# Designing a nanobody against EzrA

The nanobody covers a mostly helical surface where acidic and basic side chains lie beside a hydrophobic patch. This surface belongs to the septation ring formation regulator EzrA from Canibacter oris. The structures here are generated by computer, and every effect on binding is predicted from them, not measured.

Target sequence: MEKLNEFLQEYDNEALSAELQELQERYTDLRRIERDTVKYSASKRMLSQIRAELDTVAASLQRIERELALRERQAVLV

Starting nanobody: QVQLVEYGGGSVQAGGYLRLSCVASGSLSRFSILGWYRQAPGKERELVASILSGGTTFYADSVKGRFTISRDNAKNTVYLQMNSLKPEDTAVYYCAALPRGDIGLTYWGQGTQVTVSS

In silico complex, binder last:
Amino acid sequence: MEKLNEFLQEYDNEALSAELQELQERYTDLRRIERDTVKYSASKRMLSQIRAELDTVAASLQRIERELALRERQAVLV
Amino acid sequence: QVQLVEYGGGSVQAGGYLRLSCVASGSLSRFSILGWYRQAPGKERELVASILSGGTTFYADSVKGRFTISRDNAKNTVYLQMNSLKPEDTAVYYCAALPRGDIGLTYWGQGTQVTVSS
Repeated sequence: MEKLNEFLQEYDNEALSAELQELQERYTDLRRIERDTVKYSASKRMLSQIRAELDTVAASLQRIERELALRERQAVLV
Repeated sequence: QVQLVEYGGGSVQAGGYLRLSCVASGSLSRFSILGWYRQAPGKERELVASILSGGTTFYADSVKGRFTISRDNAKNTVYLQMNSLKPEDTAVYYCAALPRGDIGLTYWGQGTQVTVSS
């Protein structure tokens, strides 16, 4: 879902940092279950679902990291 | 350390149902991933279903639509509801848990036998 992009400008830095931490944990969990799916399952559909979710979370992480970096640069220039 | 104990296995006819429980010796909040795996005689252990701390679930194709994984944190229990059972579901079923912050470490239960006769 692209809802995060639409609301980034309305979130303060503390809220964005908390969401970043939640997404990082989710990414780590998805990587763990991806590994187990490869090790313990022959289901390509399950693996594809996990990998699609990994891509979604990675994109959200990048957007939040970029927004926080931009805010930090703007604060320094003041 | 953490102990996991599976309950609810048994024998049923094809088309039947069973509900498995896995009780943890500590709080389920310590685990980021909970799952059910199974191993049939002469086959390798396979992942059946998993539930992440945020509630997202994944299912093997062979059980999707028939099995449901869920958790009850107050009871430190994870469940597997198994409906429309088939003979090919016959296996030892194992509960597994991956703690928060641990890399690569999986805690396993001792397993419970599920037998589905045609």

Residues are numbered sequentially along each chain, not by an antibody scheme. Each step makes one mutation in the template, meaning the best nanobody design so far.

## 1. What does aspartate in place of Gly104 do?

Predicted binding is stronger. The glycine, in the binder's CDR3 loop, has no steady target contact, whereas aspartate forms a salt bridge with target Arg35. The backbone of binder Ile103 also gains a hydrogen bond to that arginine. The new charge pairing probably explains the gain, and Asp104 joins the template.

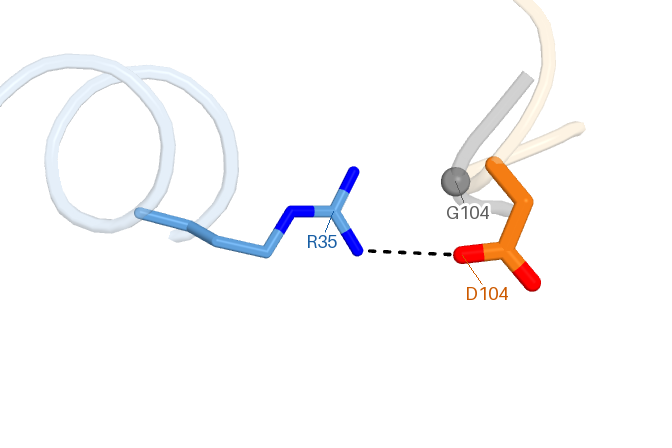
Aspartate (orange) in place of Gly104 (gray), with target Arg35 (blue). These views use one predicted model apiece and draw its polar contacts as dashes; the text goes by what most predictions agree on, which may be fewer bonds.

## 2. How does valine in place of Ile103 fare?

It ranks about the same, so isoleucine stays. This CDR3 position keeps its backbone hydrogen bond to target Arg32 but loses the one to Arg35. The salt bridge from binder Asp104 also disappears, which suggests that the links to Arg35 are not essential.

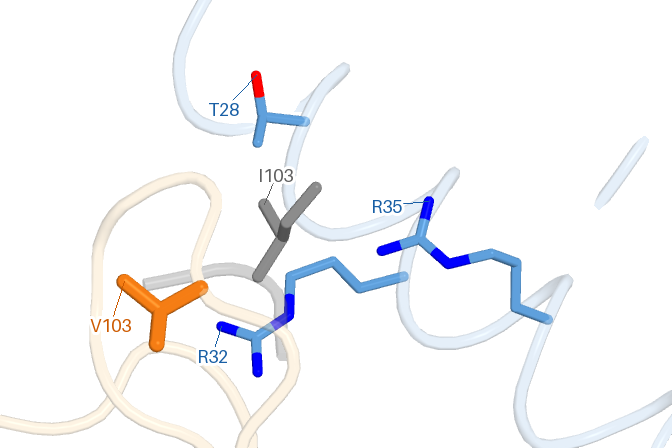
Valine in place of Ile103, with target Thr28, Arg32 and Arg35.

## 3. What happens with lysine in place of Ser32?

The design ranks worse and is set aside. In CDR1, serine hydrogen-bonds to target Asp29. Lysine might seem a natural partner for that acid, but it only rests against it, forming no salt bridge. The short hydroxyl side chain appears better placed than a long charged one.

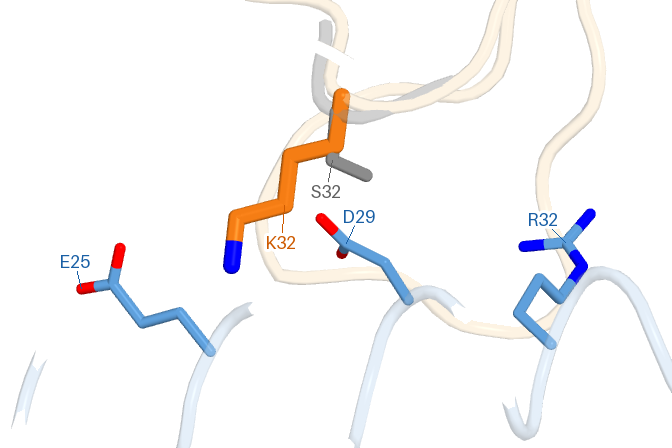
Lysine in place of Ser32, with target Glu25, Asp29 and Arg32.

## 4. What comes of tryptophan in place of Asp104?

Predicted binding is weaker, and aspartate remains. Tryptophan lies against target Arg35, replacing the salt bridge from CDR3. Aromatic rings can pair well with arginine, but an opposite charge seems more useful here.

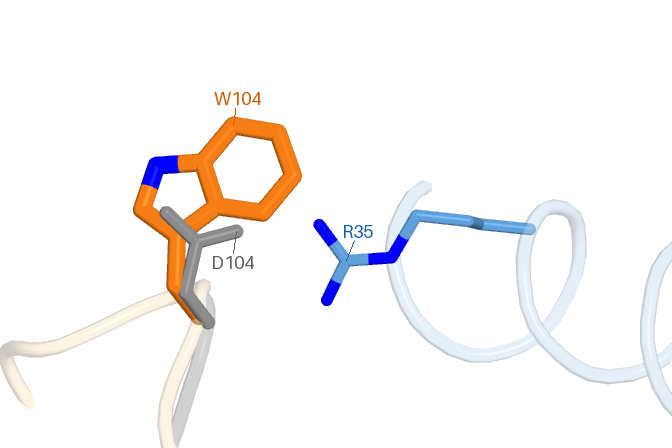
Tryptophan in place of Asp104, with target Arg35.

## 5. How does tryptophan in place of Phe58 compare?

It ranks far worse and is dropped. Phenylalanine, in CDR2, sits against target Leu30, Met46, Gln49 and Ile50, a largely hydrophobic patch. With tryptophan, the complex cannot be modelled reliably, so there are no new contacts to interpret. The larger ring may simply not fit.

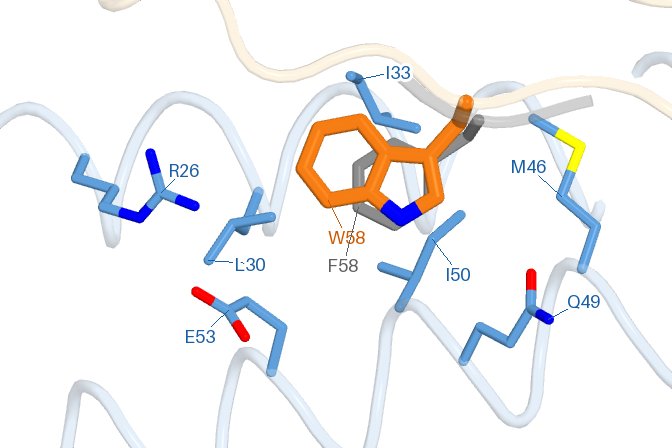
Tryptophan in place of Phe58, with target residues including Leu30, Met46, Gln49 and Ile50.

## 6. What is the effect of tryptophan in place of Leu98?

The mutation weakens predicted binding and is not kept. Leucine, in CDR3, touches target Arg32, and tryptophan reaches Asp36 as well. However, binder Asp61 loses contacts with target Ser43, and binder Ile103 loses its backbone hydrogen bond to Arg32. The added bulk may shift the nanobody while offering Asp36 no opposite charge.

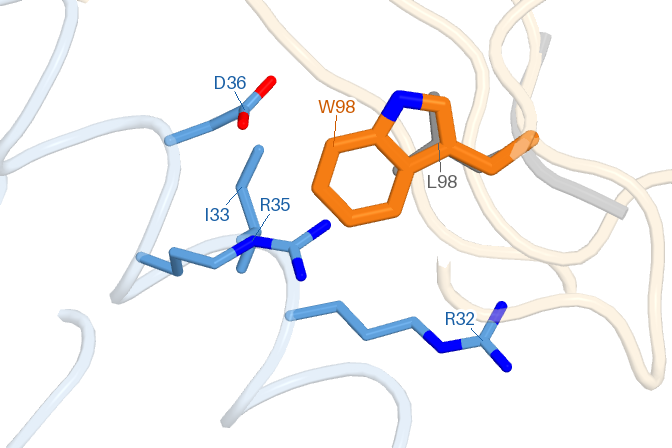
Tryptophan in place of Leu98, with target Arg32, Ile33, Arg35 and Asp36.

## 7. What happens with lysine in place of Leu98?

This design ranks better. Lysine preserves the packing against target Arg32 and adds a salt bridge to Asp36. Its hydrocarbon stem can apparently do leucine's job while its charged tip meets the acid.

Nearby, binder Ser32 and the Gly101 backbone gain hydrogen bonds to target Arg32, while binder Asp102 trades its backbone bond to that arginine for contact with target Thr28. Lys98 joins Asp104 in the template.

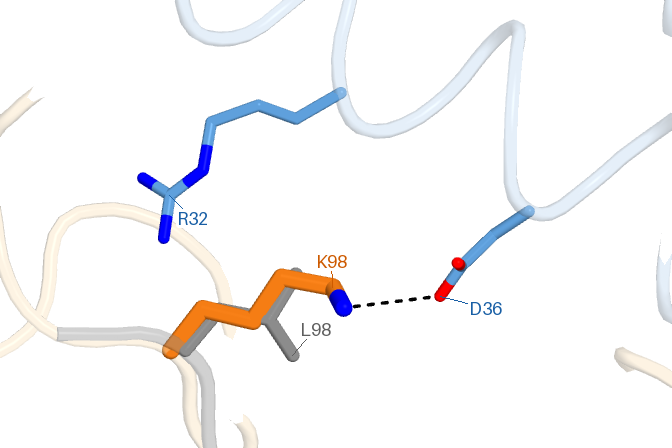
Lysine in place of Leu98, with target Arg32 and Asp36.

## 8. What does tyrosine in place of Ser32 do?

Predicted binding is much weaker, so serine stays. In the current template, serine hydrogen-bonds to both Asp29 and Arg32 of the target. Tyrosine touches both but bonds only to Arg32, and several CDR3 contacts rearrange. Losing the Asp29 bond and crowding a polar site are plausible causes.

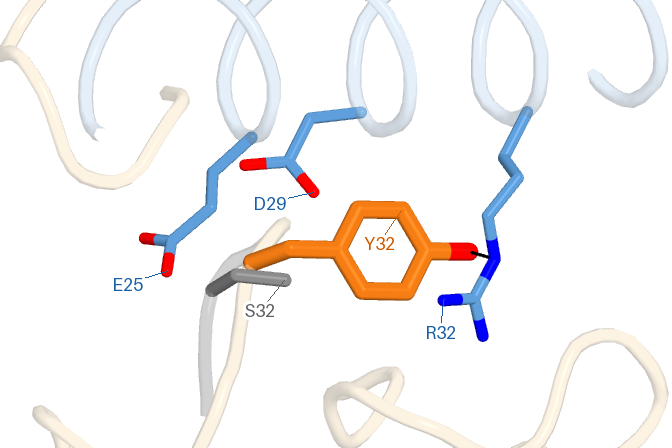
Tyrosine in place of Ser32, with target Glu25, Asp29 and Arg32.

## 9. How does tyrosine in place of Lys98 fare?

It ranks worse, and lysine is retained. Tyrosine lies against target Arg32 and Asp36, but offers the acid a hydrogen bond instead of a salt bridge. Framework residues Tyr37 and Leu47 of the binder also lose their contacts with Asp36. New CDR3 bonds to target Arg32 and Arg35 apparently do not compensate.

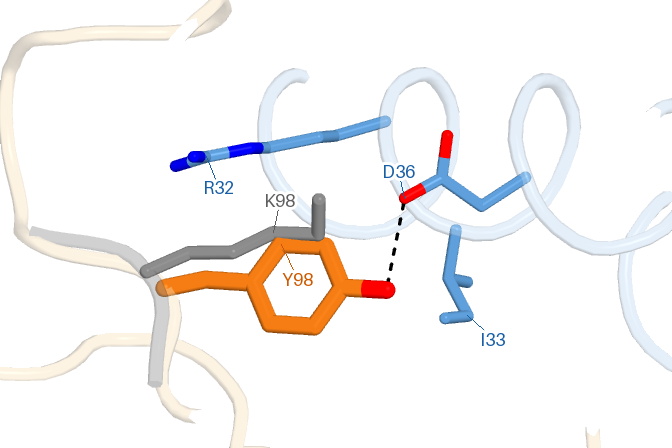
Tyrosine in place of Lys98, with target Arg32, Ile33 and Asp36.

## 10. What comes of methionine in place of Thr57?

Predicted binding is essentially unchanged, and the template keeps threonine. This CDR2 residue reaches target Gln49 through a backbone hydrogen bond, whereas methionine only grazes it. Neither that bond nor the side chain seems to count for much.

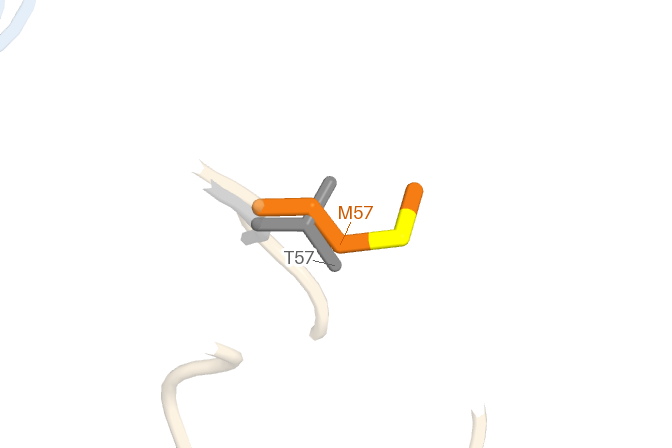
Methionine in place of Thr57, with no target residue near enough to draw.

## 11. What is the effect of tyrosine in place of Arg100?

The design ranks worse and is discarded. Arginine extends from CDR3 to form a salt bridge with target Glu25, which the neutral tyrosine hardly reaches. Other contacts shift in both directions, but the missing charge pair is the simplest explanation.

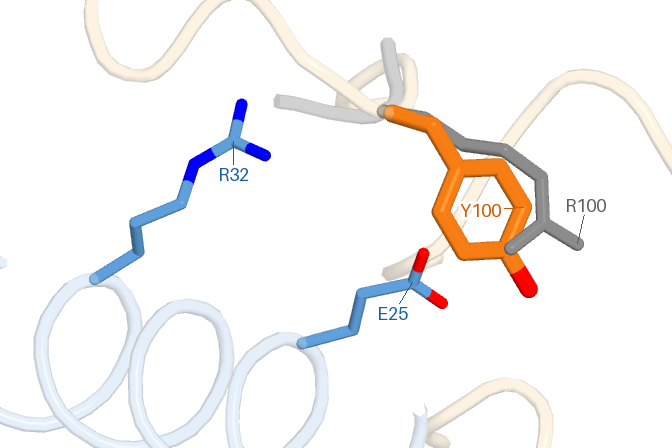
Tyrosine in place of Arg100, with target Glu25 and Arg32.

## 12. How does phenylalanine in place of Ser32 compare?

Binding is predicted to be weaker, so the template stands. Lacking a hydroxyl, phenylalanine gives up serine's hydrogen bonds to target Asp29 and Arg32 and merely brushes Asp29. Lysine and tyrosine also lose the Asp29 bond, which points to a shared cause. The contacts do not explain why tyrosine costs more.

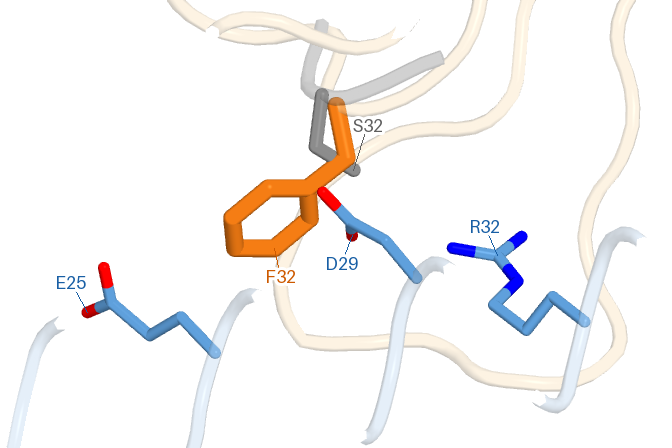
Phenylalanine in place of Ser32, with target Glu25, Asp29 and Arg32.

## 13. What does asparagine in place of Ile103 do?

The ranking hardly moves, and isoleucine stays. Asparagine keeps the backbone hydrogen bond to target Arg32 and adds another through its side chain. Binder Asp104 also regains its salt bridge to target Arg35, which is absent from the current template's model. Why these additions bring no benefit is unclear, though polar bonds often only replace bonds to water.

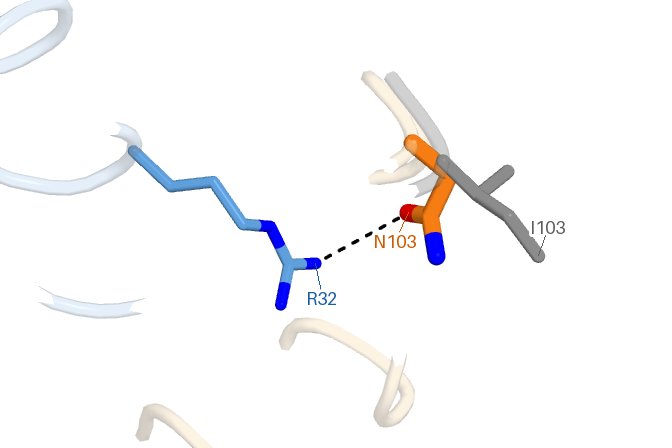
Asparagine in place of Ile103, with target Arg32.

## 14. What happens with methionine in place of Phe58?

Predicted binding is far weaker, and the mutation is dropped. The template's phenylalanine touches target Leu30, Met46, Gln49, Ile50 and Glu53, of which methionine retains only Ile50. Being hydrophobic seems insufficient here, since the slim, flexible chain covers little of the patch.

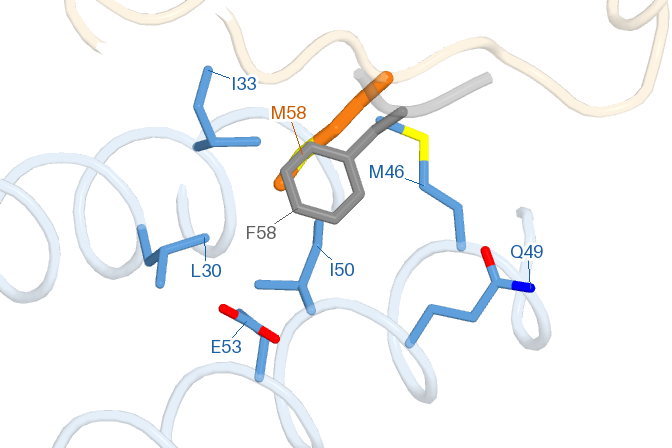
Methionine in place of Phe58, with target Leu30, Ile33, Met46, Gln49, Ile50 and Glu53.

## 15. How does leucine in place of Phe58 fare?

It ranks about level with the template, which keeps phenylalanine. Leucine loses target Leu30 and Glu53 but holds Met46, Gln49 and Ile50. It also picks up target Ile33, as do binder Leu47 and Ser50. Its branched shape apparently fills the patch in a way that methionine does not, so an aromatic ring seems optional.

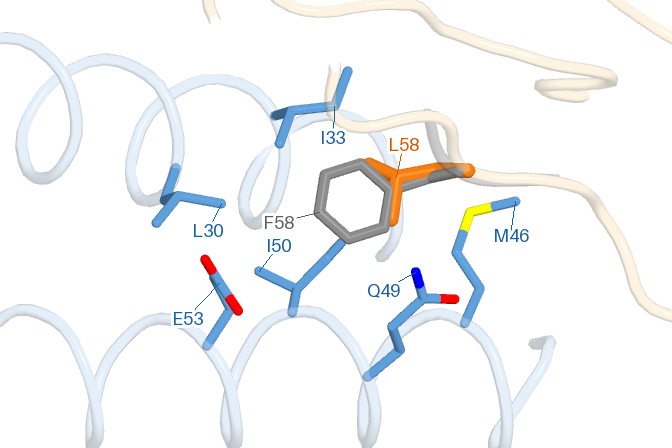
Leucine in place of Phe58, with target Leu30, Ile33, Met46, Gln49, Ile50 and Glu53.

## 16. What comes of histidine in place of the binder's Ile33?

The design ranks much worse, so isoleucine remains. This CDR1 residue nestles against target Asp29, Arg32 and Ile33, while histidine touches only the last of these. Neighbouring binder Ser32 also loses its hydrogen bond to Asp29. A flat, polar ring probably fits poorly where the branched hydrocarbon sits.

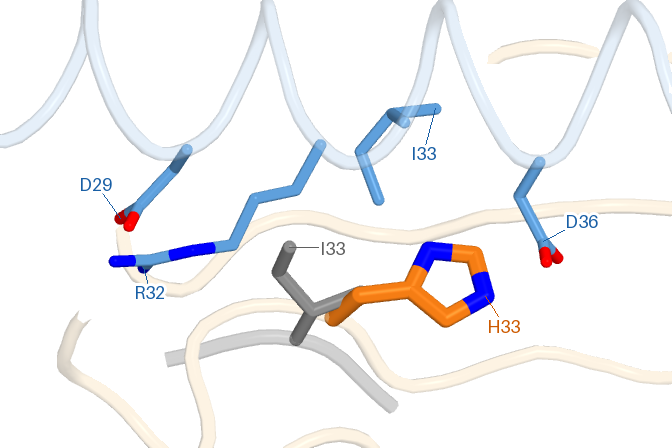
Histidine in place of binder Ile33, with target Asp29, Arg32, Ile33 and Asp36.

## Which design ranks best overall?

The template from step 7 does, with aspartate in place of Gly104 and lysine in place of Leu98. It ranks far better than the starting nanobody, and its interface is predicted with moderate confidence.

Final nanobody: QVQLVEYGGGSVQAGGYLRLSCVASGSLSRFSILGWYRQAPGKERELVASILSGGTTFYADSVKGRFTISRDNAKNTVYLQMNSLKPEDTAVYYCAAKPRGDIDLTYWGQGTQVTVSS

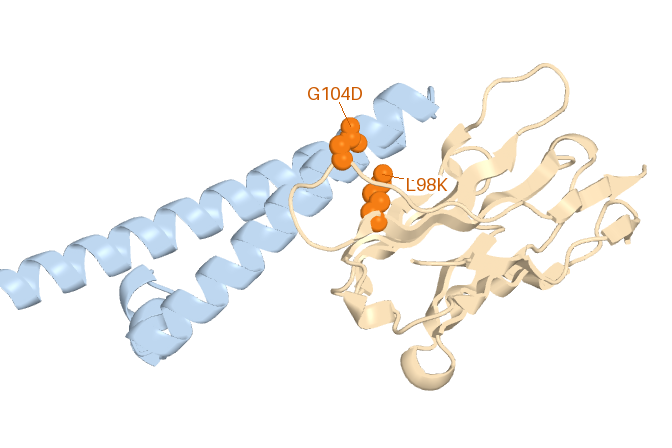
The final complex, with the target pale blue, the binder pale orange and the side chains that differ from the start as orange spheres.

## What does this target want from a binder?

The predictions favor well-fitted hydrophobic side chains at two binder positions: phenylalanine or leucine at 58, against target Met46 and Ile50, and isoleucine at 33. They also favor a small hydrogen-bonding serine at 32, facing target Asp29.

Around these, they favor complementary charges, with binder Lys98 meeting target Asp36 and binder Arg100 meeting target Glu25. Aspartate is preferred at binder position 104, although its salt bridge to target Arg35 comes and goes and is missing from the final model.

The CDR3 backbone holds target Arg32, and binder framework residues Tyr37, Arg45, Leu47 and Trp108 gather around target Tyr40, though no step mutates those four. Binder positions 57 and 103 tolerate the changes tried.

In the binder, the predictions argue against lysine or aromatic rings at 32, histidine at 33, tryptophan or methionine at 58, and aromatic replacements for the charges at 98, 100 and 104.